Client: My target is a type III secretion protein from Rhizobiaceae, possibly just one domain of it, and my binder is a nanobody.

Target: MPKKSPLEQLRKIRNLRAENLSWQLAEARGAIARLAEERKREGAEFEAVQARVDQASIGQNLAAGKFVSGAEVHAIVQKQSKLRAMEAEAQDRGRALEEAVAAAERRADRLEDEVARARRIATRTDILSDMIKSLENE

Starting binder: EVQLVESGGGLVQPGGSLRLSCTASGMIDDISSMGWYRQAPGNQRELAATIFIEDYIYYADSVKGRFTISRDKNTVYLQMNSLKPEDTAVYYCHLIILLGPTPRASYWGQGTQVTVSS

This is the structural model for those sequences.
Amino acid sequence: MPKKSPLEQLRKIRNLRAENLSWQLAEARGAIARLAEERKREGAEFEAVQARVDQASIGQNLAAGKFVSGAEVHAIVQKQSKLRAMEAEAQDRGRALEEAVAAAERRADRLEDEVARARRIATRTDILSDMIKSLENE
Amino acid sequence: EVQLVESGGGLVQPGGSLRLSCTASGMIDDISSMGWYRQAPGNQRELAATIFIEDYIYYADSVKGRFTISRDKNTVYLQMNSLKPEDTAVYYCHLIILLGPTPRASYWGQGTQVTVSS
Repeated sequence: MPKKSPLEQLRKIRNLRAENLSWQLAEARGAIARLAEERKREGAEFEAVQARVDQASIGQNLAAGKFVSGAEVHAIVQKQSKLRAMEAEAQDRGRALEEAVAAAERRADRLEDEVARARRIATRTDILSDMIKSLENE
Repeated sequence: EVQLVESGGGLVQPGGSLRLSCTASGMIDDISSMGWYRQAPGNQRELAATIFIEDYIYYADSVKGRFTISRDKNTVYLQMNSLKPEDTAVYYCHLIILLGPTPRASYWGQGTQVTVSS
């Protein structure tokens, strides 16, 4: 294997690091997009459940002026309780997704800084390597 | 049809540990999340922990630092350490899969009892 200068080896290492960090940043941005899309879907589900809770409320049934039996009141209460449980579960998932999106955003922010730093270091190493090559007698 | 098979529940003393597992079988295309809800008597079901895509993880504040969720393909695990009587509940595996741009499918396990008692 032909010998390489320590500076040329360093140049390669620094450029590979910048490339690796750039790939990690692209992955982090993809995760933000996918998690944000799922957050949108959870929000739509939550709103749909909320509408069903509103329609099933005892207050709306009583406001319509209906006379209802004890069995009918029981059925309304059971349906409302089930829908409120679904609402709470959707709210928990929405909160969990907000945290996941925020975590993915923080990771991308850190990687943006790392990529910028790695690129500056690689660029300075490239410049130094080129300057030394231009000074060498061949 | 997707089926969820849960295991690992039981009776344990305070401070003890249990490991729950849940395996999804059937036609699984694209998993959006797998996780665990729990329901204590008289309470509504609450989300305890879940894994989203790219292994982004959520823990409820009540279990942070004590529970660890992990996934290996179609199986999700919940390692429960330093168990407290307040952790006594039925634990339900929950799976969401994507069937395309709009429809999602949600599946629940049958539940496994975890009891923390002296």

How does it sit?

Consultant: It lies against target helices. Numbering each chain sequentially, binder CDR2 residues Phe52, Ile53, Tyr56 and Tyr58 cover a patch of target leucines and alanines. Arg104 in CDR3 faces a cluster of target glutamates, while framework residues meet the target's Ala85, Glu89 and Asp92. Every structure, gain, loss and neutral effect here is a computational estimate, not a measurement.

Client: What does the first round, S32N/Y58R, do?

Consultant: Binder Ser32 hydrogen-bonds to target Glu38, and Tyr58 rests on target Ala96 and Glu99. The pair is predicted to be severely damaging, leaving no reliable pose. Losing the ring's flat packing surface could matter, but the replacements cannot be separated. The starting design remains the incumbent.

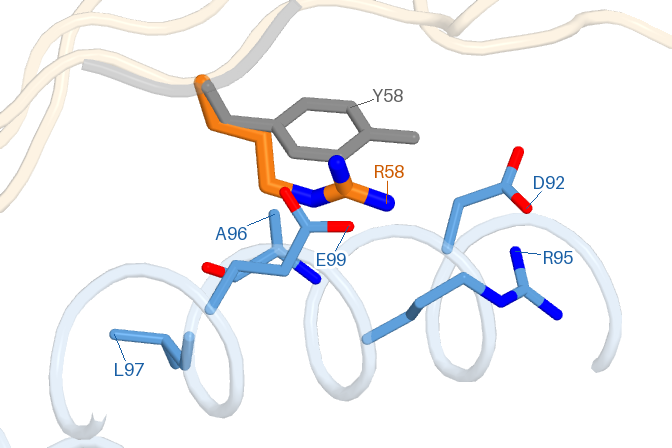
Y58R laid onto the earlier pose near target Ala96 and Glu99, with the old side chain gray, the new one orange and target residues blue. Each close-up shows one of several predicted models, with close polar atoms joined by dashes; some don't hold up in repeat predictions, and the text doesn't count them.

Client: What about R104E?

Consultant: Binder Arg104 forms salt bridges with target Glu38, Glu42 and Glu45, and touches Arg41, with the like-charged Arg93 nearby. The modelled interaction gets much weaker, and the binder has no trustworthy placement. An acid facing three acids probably turns attraction into repulsion.

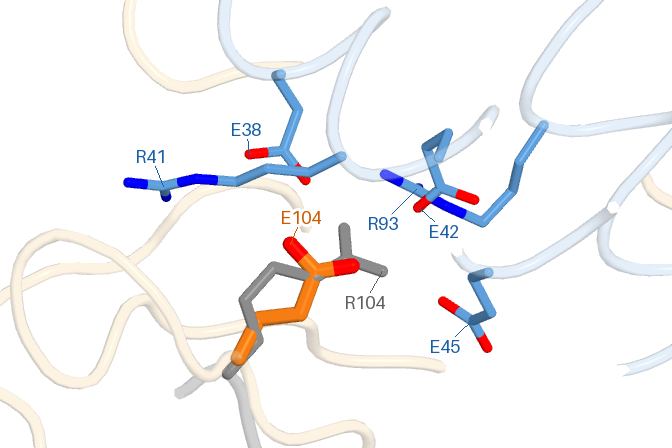
R104E overlaid on the earlier pose, with target Glu38, Glu42 and Glu45.

Client: And R104V?

Consultant: This puts a neutral residue in place of the same bridging arginine. It too is predicted to be very damaging, with no dependable pose. Since valine brings no repelling charge, the arginine's positive charge and reach seem valuable in themselves.

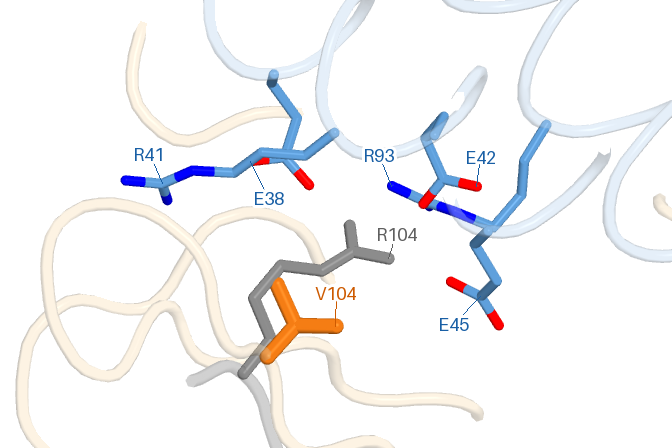
R104V on the earlier pose, beside target Glu38, Arg41 and Glu42.

Client: How does F52Y/H94L fare?

Consultant: Binder Phe52 sits against target Leu35, Ala96, Leu97 and Ala100, while His94 only grazes target Arg93. The modelled interaction weakens sharply, and no convincing arrangement emerges. Either the added hydroxyl or the loss of histidine, which might support CDR3, could be responsible.

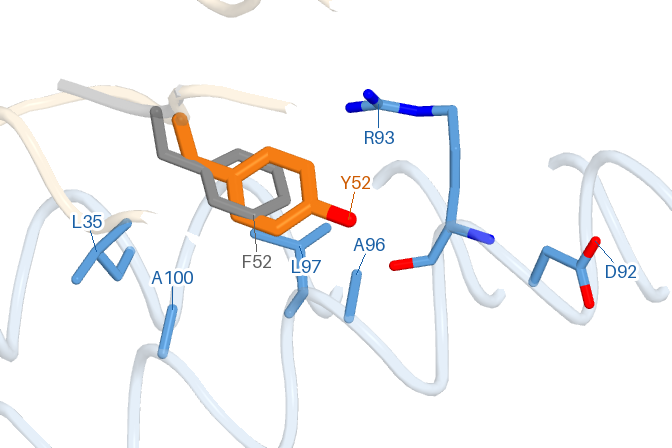
F52Y superimposed on the earlier pose among target Leu35, Ala96, Leu97 and Ala100.

Client: What happens with F52G/P101Y?

Consultant: Phe52 covers that nonpolar patch, and the backbone of binder Pro101 hydrogen-bonds to target Arg41. The combination is predicted to be highly damaging, and its placement is uncertain. Glycine removes the whole ring, and losing proline may loosen CDR3; both could contribute.

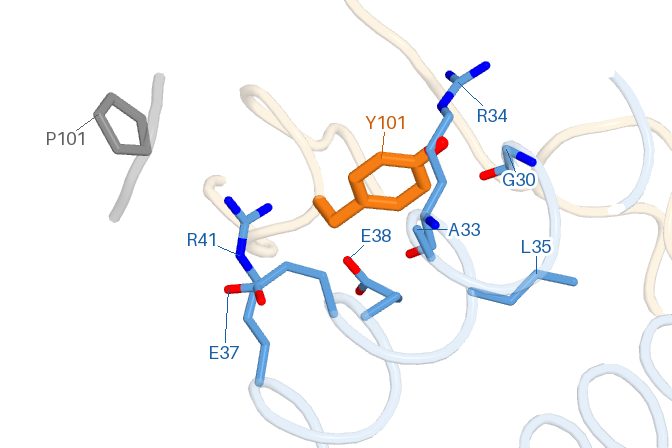
P101Y laid onto the earlier pose near target Arg34, Glu38 and Arg41.

Client: Next is I53R/Y56A.

Consultant: Binder Ile53 touches target Arg34 and Leu35, and Tyr56 spans target Leu35, Ala103 and Ala104. The modelled interaction becomes far weaker, without a credible pose. Plausibly, the new arginine is repelled by target Arg34, or alanine leaves too much nonpolar surface uncovered.

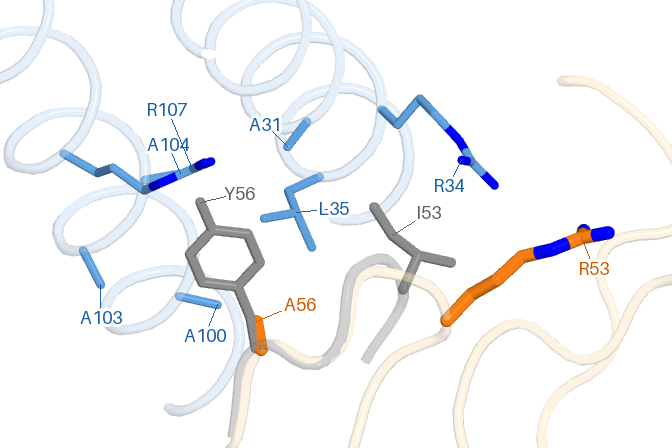
I53R/Y56A on the earlier pose, with target Arg34, Leu35, Ala103 and Ala104.

Client: And S33E/I96Y?

Consultant: Binder Ser33 has no consistent partner, and Ile96 just brushes target Glu38, Glu42 and Arg93. This round is predicted to be damaging. The binder adopts a different pose, with Glu33 bridging to target Arg84 and Tyr96 against target Ser57 and Arg84. Those contacts apparently do not repay leaving the original arrangement, so the starting design is still the incumbent.

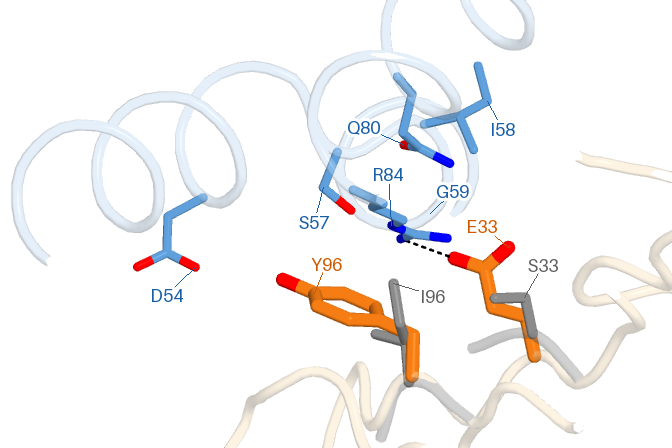
S33E/I96Y near target Ser57 and Arg84, with the old binder laid onto the new pose.

Client: What does I96T do?

Consultant: It replaces that same isoleucine at the edge of the charged target residues. The modelled interaction gets stronger, making this the incumbent. Thr96 has no lasting target contact, and binder Arg104 stops packing against target Arg41, so contacts do not explain the gain. A polar side chain may simply suit these surroundings better.

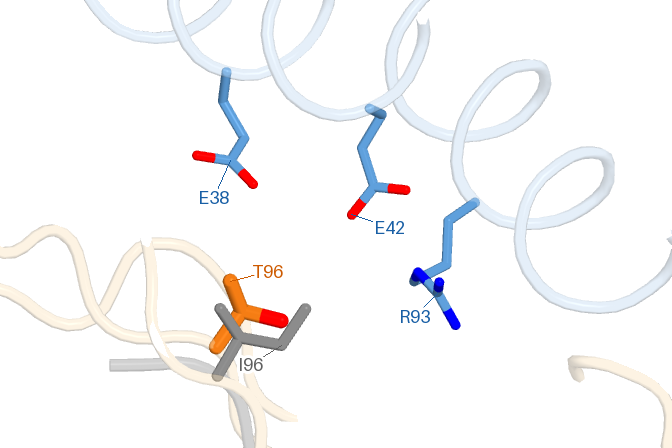
I96T with target Glu38, Glu42 and Arg93.

Client: From there, what about I53W/Y58V?

Consultant: Binder Ile53 lies against target Arg34 and Leu35, and Tyr58 against target Ala96 and Glu99. The pair is predicted to be badly damaging, with no reliable binding geometry. Tryptophan may crowd its site, or valine may be too short to replace the ring.

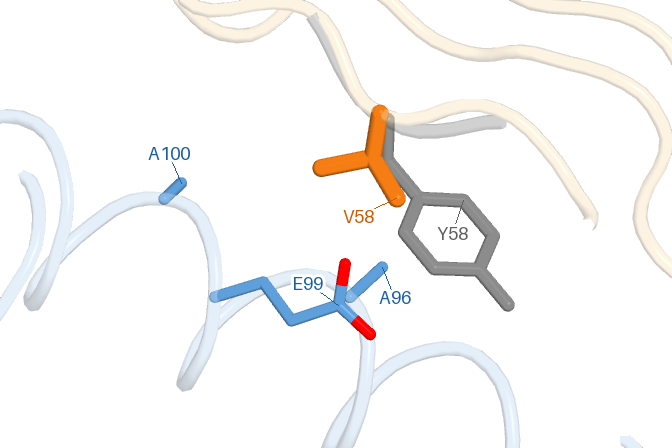
Y58V beside target Ala96, Glu99 and Ala100.

Client: And Y58L alone?

Consultant: That isolates the ring lying over target Ala96 and Glu99. Here the modelled interaction gets much weaker, and the pose is again unresolved. With arginine and valine also appearing in poor variants, this position seems to need tyrosine's broad, flat shape, beyond mere hydrophobicity.

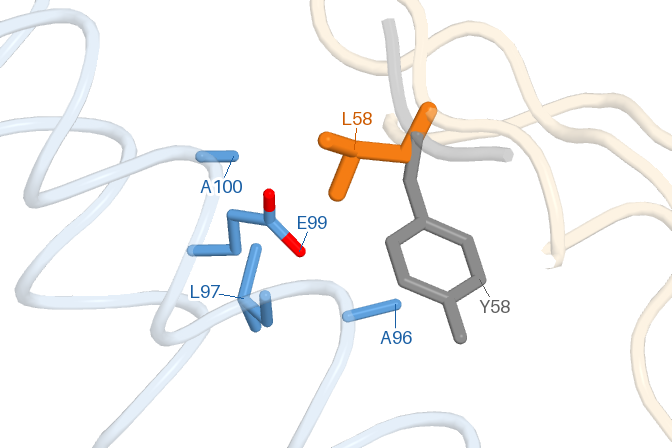
Y58L near target Ala96, Leu97 and Glu99.

Client: How about I57P/T96S?

Consultant: Neither binder Ile57 nor Thr96 keeps a regular hold on the target. The replacements are predicted to be severely damaging, leaving no believable pose. Proline might distort the backbone between the binder's contacting Tyr56 and Tyr58, though this round cannot clear the serine.

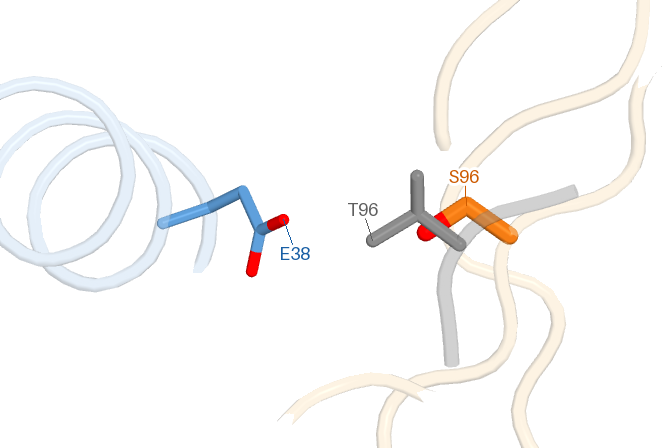
T96S with target Glu38.

Client: What comes of Y56I?

Consultant: Binder Tyr56 reaches target Leu35, Ala103 and Ala104. With isoleucine, the modelled interaction is far weaker. Ile56 touches only target Ala100 and Ala104, and binder Glu54 loses its salt bridge to target Arg34, although Arg104 gains packing against target Glu38. A short, branched side chain probably fits this stretch poorly.

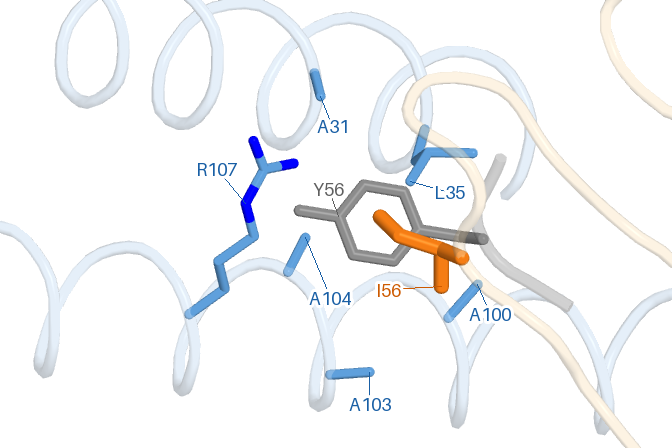
Y56I among target Leu35, Ala100, Ala103 and Ala104.

Client: And D55G/T96S?

Consultant: Binder Asp55, in CDR2, lacks a stable target contact, as does Thr96. The pair is predicted to be advantageous and becomes the incumbent. Gly55 has no steady partner either, and Ser96 only skims target Glu38. Elsewhere, binder Ser32 hydrogen-bonds to target Arg34, Glu54 meets target Leu35, and Tyr56 adds target Ala100. Binder Ile53 loses its packing, as does Arg45 against target Glu89.

Glycine may let CDR2 settle differently, but neither replacement is isolated. Serine's presence here does make proline the likelier culprit in I57P/T96S.

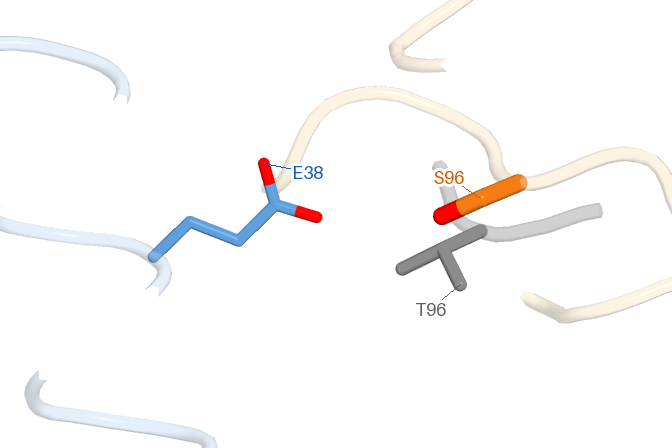
T96S beside target Glu38.

Client: What does Y56D do on that background?

Consultant: Binder Tyr56 now covers target Leu35, Ala100, Ala103 and Ala104. The replacement is predicted to be very damaging, and no pose can be trusted. Aspartate is short and charged, so it likely covers little of this nonpolar surface and is costly to bury there.

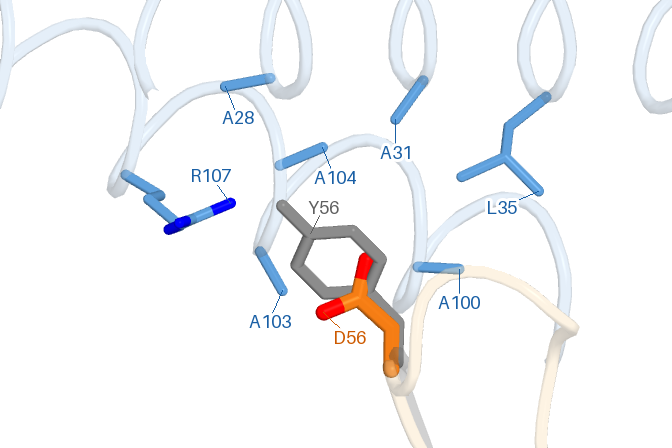
Y56D laid onto the earlier pose near target Leu35, Ala100, Ala103 and Ala104.

Client: What about F52Y/L98D?

Consultant: Binder Phe52 still contacts target Leu35, Ala96, Leu97 and Ala100, while Leu98 in CDR3 hardly reaches target Arg34. The modelled interaction gets stronger, giving a new incumbent. Tyr52 keeps those contacts except Ala96 and hydrogen-bonds to the backbone of target Leu97. Asp98 forms a salt bridge with target Arg41, despite lying against the like-charged Glu38.

Binder Tyr37 also gains a hydrogen bond to target Arg93, and Leu99 packs against target Arg34. Binder Ser32 loses its bond to Arg34, and Arg104 lies close to the like-charged target Arg41. The new polar pairings may explain the gain, but the credit cannot be divided. The earlier F52Y/H94L result may therefore reflect H94L or the different background.

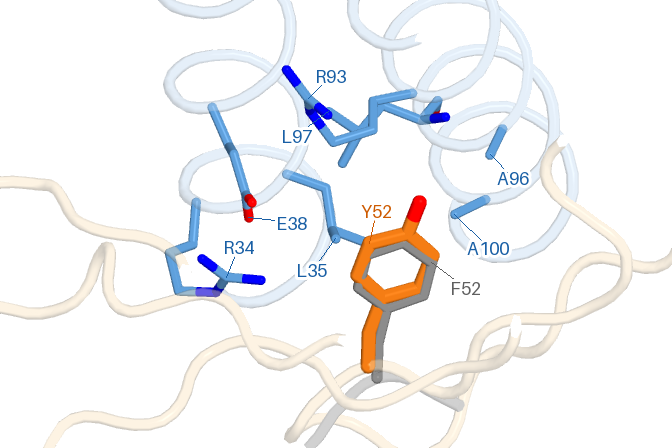
F52Y with target Leu35, Ala96, Leu97 and Ala100.

Client: And Y56M/S96R?

Consultant: Binder Tyr56 covers target Leu35 and the three alanines, while Ser96 lightly touches target Glu38. The pair is predicted to be tolerated, with essentially no change, so the incumbent stays. Met56 retains the alanines but loses Leu35. Arg96 bridges to target Glu42 and Glu45 but presses against the like-charged Arg93, which loses its hydrogen bond from binder Tyr37. Gains and losses may cancel, and methionine's length perhaps covers this surface better than isoleucine does.

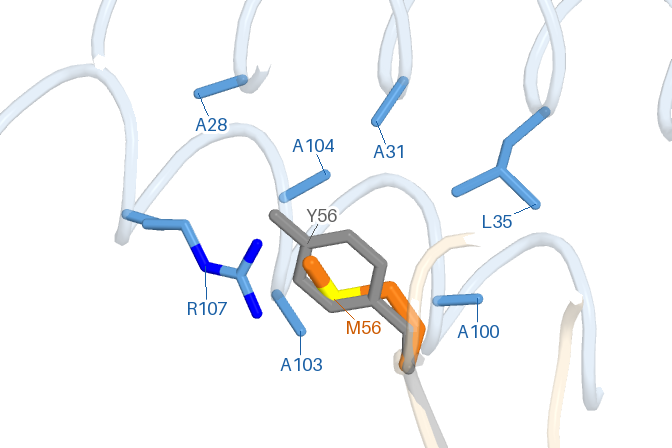
Y56M near target Leu35, Ala100, Ala103 and Ala104.

Client: Which design is best overall?

Consultant: The one carrying F52Y/D55G/I96S/L98D. Its modelled interaction is far stronger than the starting design's, and its interface is confidently predicted.

Final binder: EVQLVESGGGLVQPGGSLRLSCTASGMIDDISSMGWYRQAPGNQRELAATIYIEGYIYYADSVKGRFTISRDKNTVYLQMNSLKPEDTAVYYCHLSIDLGPTPRASYWGQGTQVTVSS

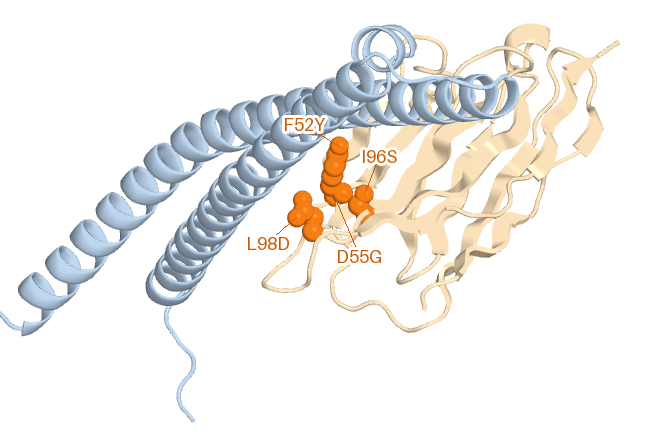
The whole final complex, with the target pale blue, the binder pale orange and side chains that differ from the start as orange spheres.

Client: So what does this target want from a binder?

Consultant: The predictions favor broad CDR2 side chains over the target's leucine and alanine patch: an aromatic at binder position 52, tyrosine at 58, and tyrosine at 56, where methionine may also serve. Around that patch they favor matched charges, with binder Arg104 facing target Glu42, Glu54 pairing with target Arg34, and Asp98 with target Arg41. Small polar residues suit binder position 96, and Gly55 and Asp98 each have support only as part of a pair. The framework's Tyr37, Gln44, Arg45, Leu47 and Trp108 hold the target stretch from Ala85 to Arg93, though no round replaces them.

The predictions argue against an acid or valine at binder position 104, short side chains at 56, removing the ring at 58 and, less certainly, glycine at 52 or proline at 57.